Scientist: The target is a response regulator from Flavobacteriales, possibly just one domain of it: MEPIIAILISDEEETTQLLKSFAEDNLMIINMVGTESDVDKSMTLINSHKPQLVFIDISKRNESLIDLINELDFNRPKVIFISSDQSYAVKAFRLNVIDFLLKPLNFNDVLISVYKAIKRIEMEDCFQEKRVNDINILSSKHHNNGYMAVSSIDKIELINMDHIIYCKAEGKYTEFFLDKEKKILSSKNLGEYSTILDPNYFFRIHHSYVINIRQIINISKKDGYTCKLTNGVILPIAKRRQEEFTKFIKL

The starting design is a 68-residue minibinder: MSSPSRRLRRRLRRLLRRYRHQFRRSENPAKAERIIETIRAAAEYARDDSEFIQFLIMAIEMRIERNS

Computed backbone of the complex, before any changes:
Amino acid sequence: MEPIIAILISDEEETTQLLKSFAEDNLMIINMVGTESDVDKSMTLINSHKPQLVFIDISKRNESLIDLINELDFNRPKVIFISSDQSYAVKAFRLNVIDFLLKPLNFNDVLISVYKAIKRIEMEDCFQEKRVNDINILSSKHHNNGYMAVSSIDKIELINMDHIIYCKAEGKYTEFFLDKEKKILSSKNLGEYSTILDPNYFFRIHHSYVINIRQIINISKKDGYTCKLTNGVILPIAKRRQEEFTKFIKL
Amino acid sequence: MSSPSRRLRRRLRRLLRRYRHQFRRSENPAKAERIIETIRAAAEYARDDSEFIQFLIMAIEMRIERNS
């Protein structure tokens, strides 16, 4: 299990020290990457770290943070309210935040709230993966293969396959290189995309590369078998793939 | 006889005793006791939530393994 990335927004030192101590005790569950108190600095911190969870020591001065967080795209963090004023519990419920923690805090209530956040994050990740898979299944099964859905770290992107120049394996991830110098990093590995990409136009030339044959400028046999793509990139064609590649592009 | 959460709570209690024994002479025994009490209190609050108790079991098992 990877620890969830969290930020704390509070102007109270007692609250800050308690949650830092909790995070230090629970490094395998939660990684507290920053603390802030000012609304503008808090949004800078959130946008910089893209946390999965934000604790807000809520008051009249920072109520606007909720609206700002809710305006974020697919990557918005889950929120837990902290207050000495129990009337904020009704507001927490209306705003559909994960939980409300009444001061004085204790570690077990924090642990329960973090667990609720982890469960919500896991449920939503499973749902997003199912939606992306359903869209891509429909796209590949119907002759309208112009678009596909790609799940990145912070959003679902709908991309036009004709604009893909090539895909590169990046560890367990896939990097899509599109026209106009656009790049997308996907959370799925290259092999998973081989079933989604249109097999009439996409060919795996190398264990690390899948190319769109419509984007080939030339193929060179000098110094090994290579292809040059429309973005100027030159990629090697693996020896074991060369015969099959020649058949694939020979129409 | 017993509910799944009750069986899991018994397993959790055994793991907490094992963790306490592992760190009886550590340089920071107060931290170990704080972690144990945090998990015990959370388990009691949500005693009938088997999935949560299993989460707590995983959390303490990871601590035991990390220090083995």

Where does it sit?

Colleague: Its second and third helices cover a hydrophobic patch that includes the target's Met28, Ile29, Phe107, Leu111, Ile112 and Tyr115, bordered by Asp25, Asp109 and Lys119. Every structure and binding outcome here comes from computation rather than measurement.

Scientist: Can I order glutamine in place of Asn28 and histidine in place of Arg63 without worrying about losing binding?

Colleague: No, predicted binding drops sharply. The binder's Asn28 has no steady contact, but its Arg63 hydrogen-bonds to the target's Asn26 and Asp25 backbone and rests against Met28. The variant has no reliable pose, and neither change can be blamed alone.

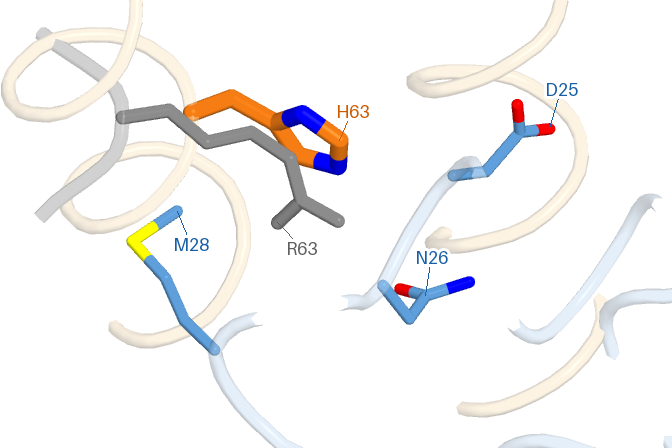
Histidine (orange) in place of Arg63 (gray), overlaid on the earlier pose, with target Asp25, Asn26 and Met28 (blue). In every panel, a dashed line is a polar contact in that particular model; some don't hold up in repeat predictions, and the text doesn't count them.

Scientist: Which way does affinity move with glycine in place of Ala59?

Colleague: Upward, in the prediction, so this becomes the parent sequence, the basis for further changes. Alanine grazes the target's Met28 and Ile29, and glycine only Met28, which doesn't explain the gain.

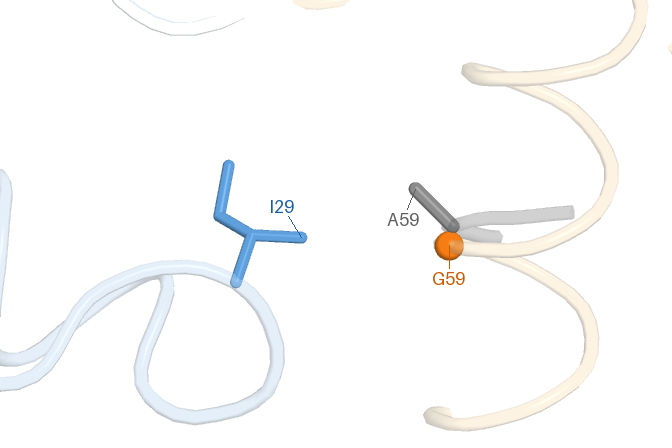
Glycine in place of Ala59, beside target Ile29.

Scientist: Does alanine in place of Pro29 weaken the interaction?

Colleague: Yes, the modelled interaction weakens, so proline stays. Neither residue holds a target contact, but the binder's Lys31 loses its packing against target Asp25, as does Arg63 against target Met28. Proline may help position the second helix.

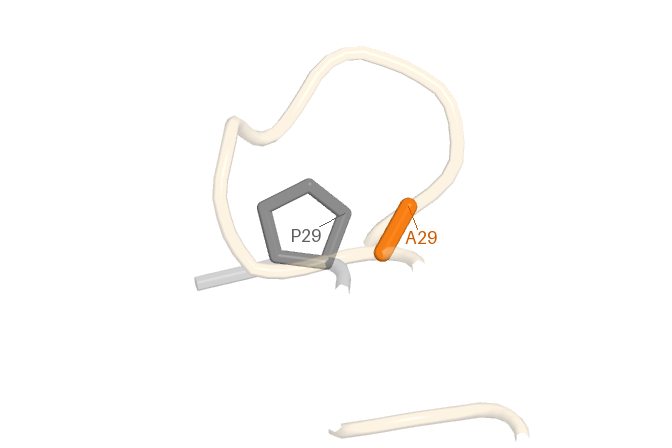
Alanine in place of the binder's Pro29.

Scientist: If the binder carried methionine in place of Ala46 and histidine in place of Arg63, would binding get stronger?

Colleague: Yes, it is predicted to get much stronger, and both join the parent sequence. Methionine reaches from a loop to the target's Ile112, which alanine doesn't engage. Histidine keeps only the hydrogen bond to target Asp25's backbone. The added hydrophobic contact plausibly helps, though no round isolates it.

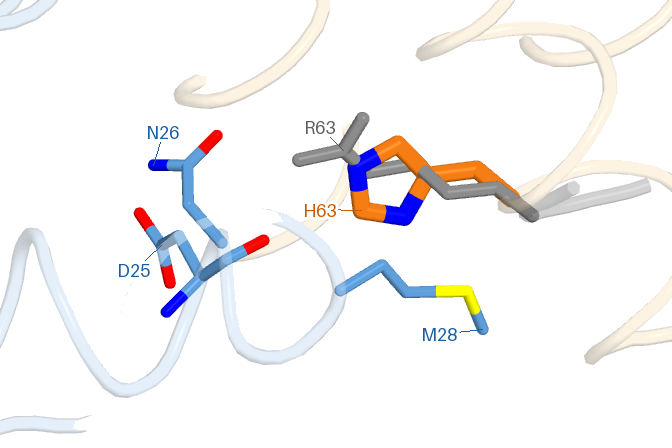
Histidine in place of Arg63, with target Asp25, Asn26 and Met28.

Scientist: Can I safely order arginine in place of Lys31 and leucines in place of Ala41 and Glu51?

Colleague: No, expected binding falls steeply, and none is kept. In the parent sequence, Lys31 and Ala41 lie against target Asp25 and Asn108 respectively, while Glu51 forms a salt bridge with target Lys119. Leucine cannot pair charges, but without a dependable pose the cause is uncertain.

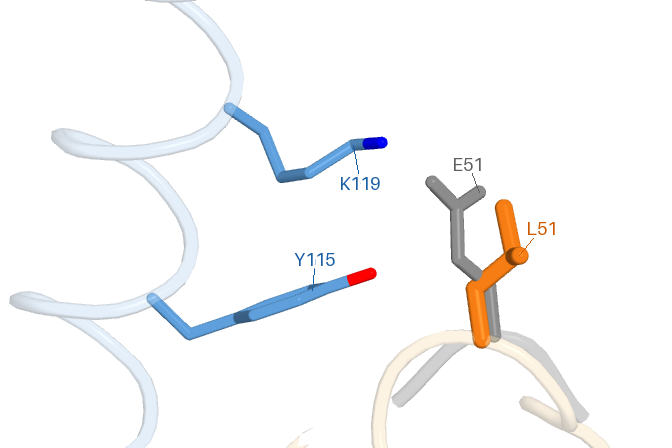
Leucine in place of Glu51, overlaid on the earlier pose, with target Tyr115 and Lys119.

Scientist: Where does affinity go with alanine in place of Ser26 and leucines in place of Ala41 and Gly59?

Colleague: Computed affinity rises, and all three carry forward. Gly59 has no steady contact by now, whereas leucine nestles against the target's Met28, Ile29 and Leu111, probably filling hydrophobic space. Leu41 still meets target Asn108, and binder position 26 stays uninvolved. Elsewhere, His63 gains contact with target Met28, while Ala42 loses target Asn108. The credit belongs to the combination.

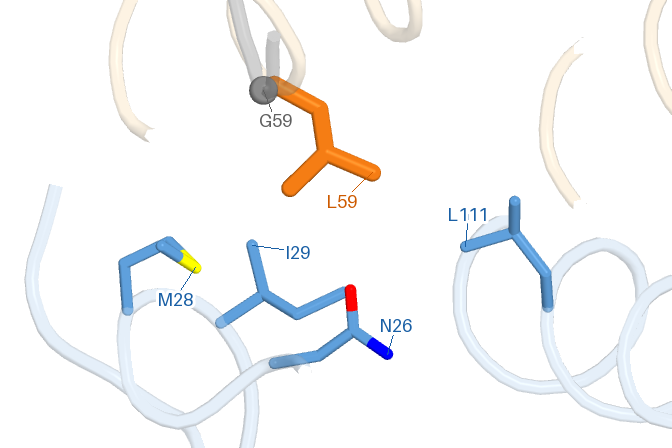
Leucine in place of Gly59, with target Asn26, Met28, Ile29 and Leu111.

Scientist: Do isoleucine in place of Arg34 and aspartate in place of Arg66 weaken the interaction?

Colleague: Yes, severely in the prediction, with no trustworthy pose, so both arginines stay. Arg34 forms a salt bridge with the target's Asp25 and leans on its Phe107, while Arg66 just brushes target Leu27 and Met28. Losing positive charge near an acidic residue may be the problem.

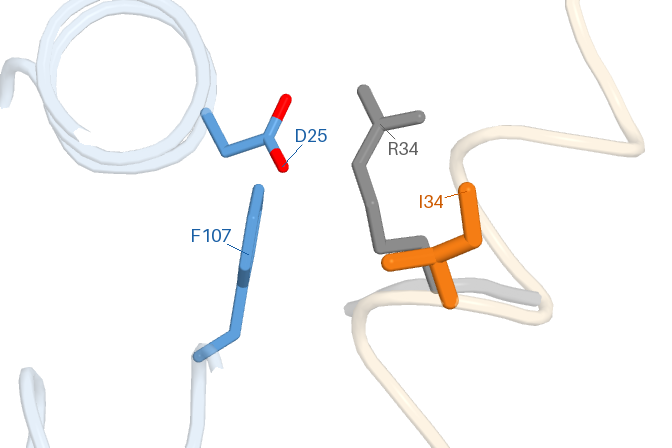
Isoleucine in place of Arg34, overlaid on the earlier pose, with target Asp25 and Phe107.

Scientist: Would alanine in place of Asn67 strengthen binding?

Colleague: No, predicted binding stays about the same. Neither residue engages the target from this end of the third helix, and the parent sequence stands.

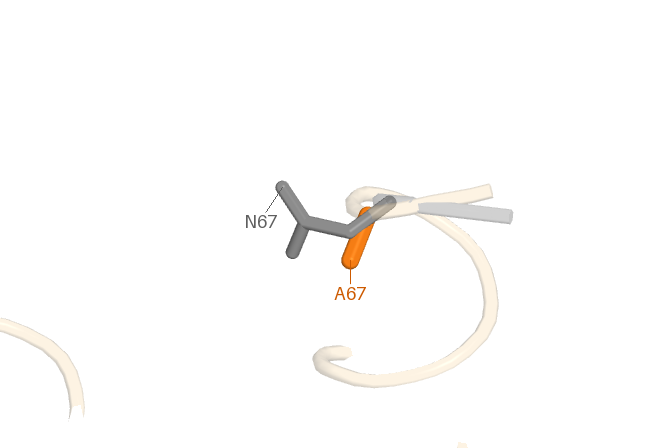
Alanine in place of the binder's Asn67.

Scientist: Can I order aspartate in place of Glu51 and arginine in place of Met58 without losing binding?

Colleague: Yes, binding is expected to hold steady, though neither is adopted. The shorter aspartate loses the salt bridge to target Lys119 and only skims Tyr115. Arginine gives up methionine's contact with target Met1. Meanwhile the binder's Met62 and Arg66 settle against target Met1 and Met28 respectively, perhaps compensating.

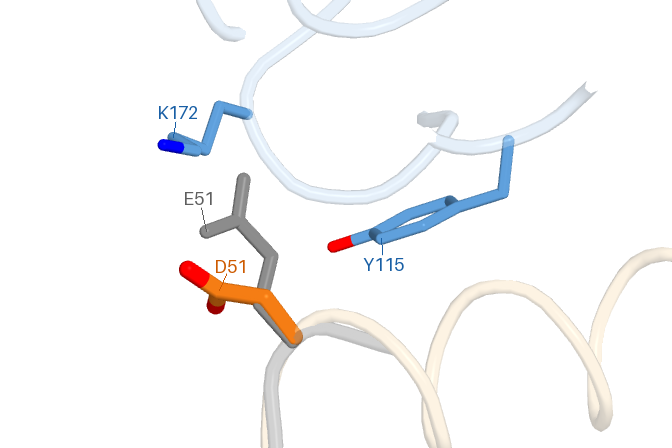
Aspartate in place of Glu51, with the old binder overlaid on the new pose, near target Tyr115 and Lys172.

Scientist: Which way does affinity move with aspartate in place of Arg34 and serine in place of Met58?

Colleague: Downward, as modelled, so both are dropped. Position 34 loses the target's Asp25 and Phe107, and position 58 loses its Met1, although the binder's Lys31 now pairs with Asp25. Repulsion between the aspartates could contribute, but the two changes aren't separated.

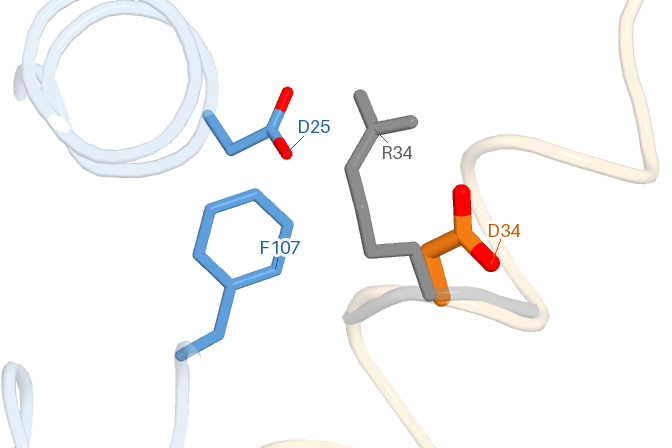
Aspartate in place of Arg34, with target Asp25 and Phe107.

Scientist: Do lysine in place of Tyr45 and leucine in place of Ile53 weaken the interaction?

Colleague: No, the predicted interaction tightens, and both enter the parent sequence. Lysine preserves tyrosine's contact with target Ile112 and adds a salt bridge to Asp109. A long carbon chain with a charged tip seems suited to that boundary. Position 53 makes no steady contact either way, though it could act indirectly, and the binder's Thr38 loses target Asn108.

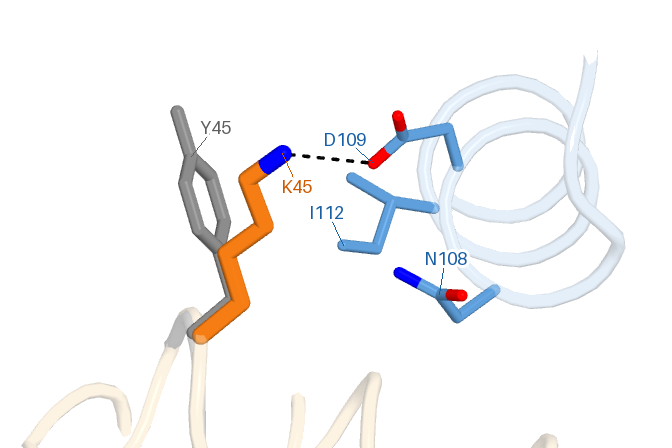
Lysine in place of Tyr45, with target Asn108, Asp109 and Ile112.

Scientist: If the binder carried glutamines in place of Arg18 and Glu61, would binding get stronger?

Colleague: No, computed binding is about level, and neither is kept. These positions, in the first and third helices, have no lasting target contact before or after.

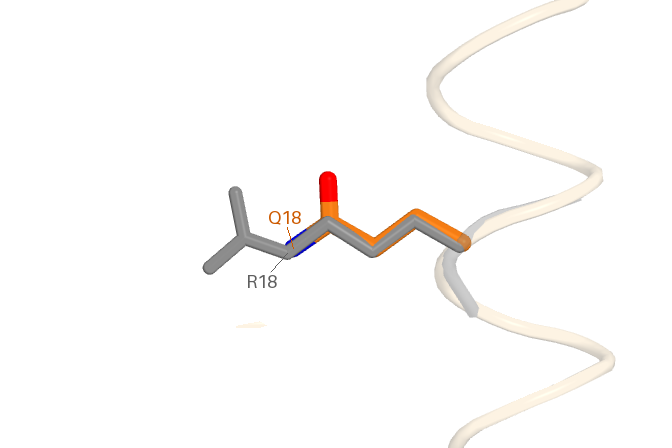
Glutamine in place of Arg18, with the old binder overlaid on the new pose.

Scientist: Can I order proline in place of Ser50 without sacrificing binding?

Colleague: Yes, predicted binding holds, though the parent sequence keeps serine. Neither engages the target, and proline is often tolerated near the start of a helix.

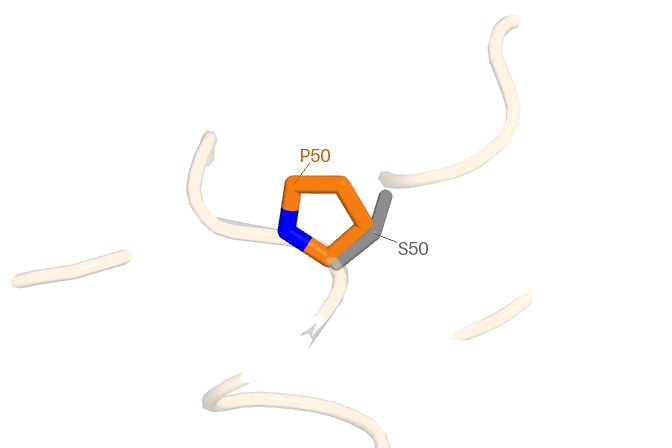
Proline in place of the binder's Ser50.

Scientist: Where does affinity go with tyrosine in place of Ala42?

Colleague: Far downward, in the prediction, so alanine stays. It sits against the target's Asn108 and Ile112 in the current parent sequence. Tyrosine yields no convincing pose, suggesting there is no room for its ring.

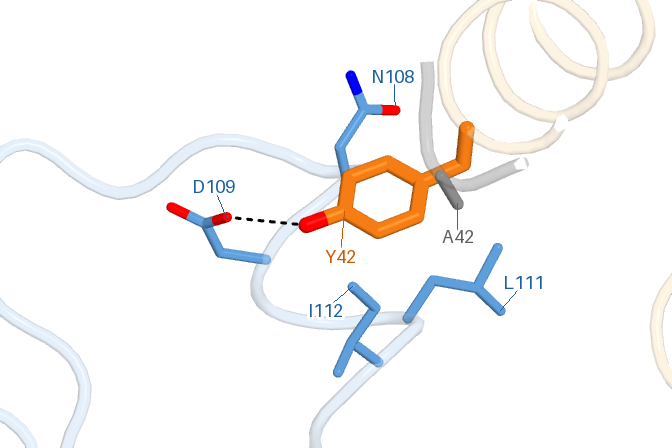
Tyrosine in place of Ala42, with target Asn108, Asp109, Leu111 and Ile112.

Scientist: Do tyrosines in place of Phe55 and Leu56 weaken the interaction?

Colleague: Yes, the modelled interaction weakens greatly, and both are discarded. Phe55 lies among the target's Ile29, Tyr115 and Ile118, and Leu56 meets its Leu111. Buried hydroxyls or extra bulk may disrupt this greasy patch, but the variant's placement is too uncertain to tell.

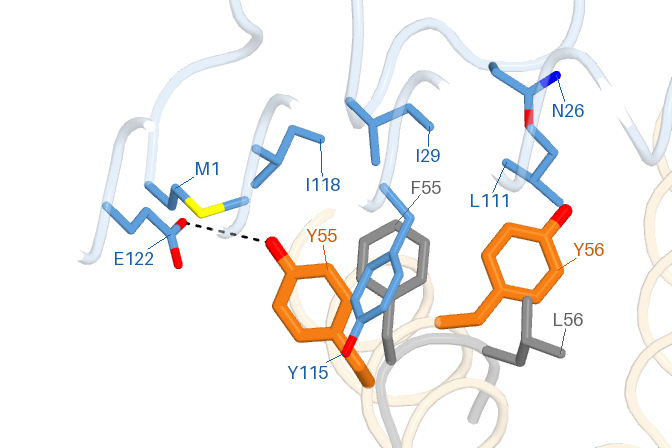
Tyrosines in place of Phe55 and Leu56, with target residues including Ile29, Leu111, Tyr115 and Ile118.

Scientist: Would binding strengthen with glutamine in place of Arg18, glycine in place of Glu27 and alanine in place of Leu56?

Colleague: No, it is predicted to stay about the same, so the parent sequence stands. Binder positions 18 and 27 remain uninvolved. Alanine loses leucine's contact with target Leu111, while the binder's Phe52 gains a backbone hydrogen bond to target Tyr115, possibly offsetting that.

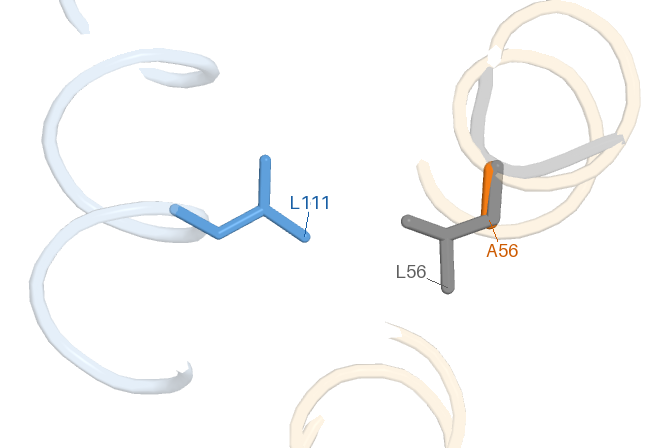
Alanine in place of Leu56, beside target Leu111.

Scientist: Which design is best overall?

Colleague: The one carrying Ala26, Leu41, Lys45, Met46, Leu53, Leu59 and His63, with a confidently modelled interface and far better predicted binding than the start: MSSPSRRLRRRLRRLLRRYRHQFRRAENPAKAERIIETIRLAAEKMRDDSEFLQFLIMLIEMHIERNS

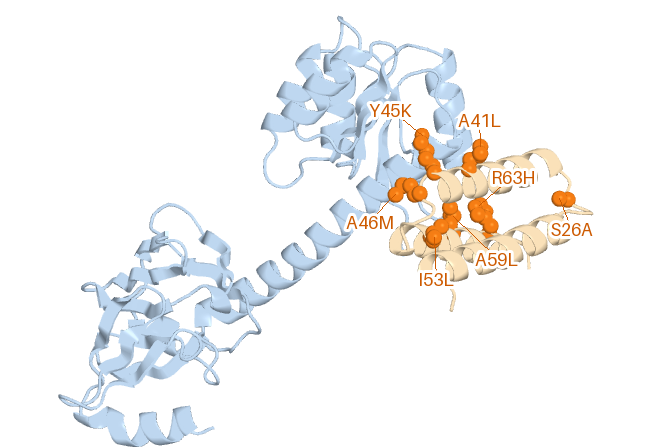
The final complex, with the target pale blue, the binder pale orange and side chains that differ from the start as orange spheres.

Scientist: What does this target want from a binder?

Colleague: The predictions favor a hydrophobic center: the binder's Met46 and Phe52 on target Ile112, Phe55 against target Ile29, Tyr115 and Ile118, and Leu59 against target Met28, Ile29 and Leu111. Around it they favor long, positive side chains, with Arg34 facing target Asp25 and Lys45 facing target Asp109. Much of this is inferred from grouped changes. The contacts of the binder's Glu51, Leu56 and Met58 look more negotiable.

They also favor keeping the binder's Pro29 and a small residue at 42, and avoiding designs that remove the positive charge at 34 or put tyrosines at both 55 and 56.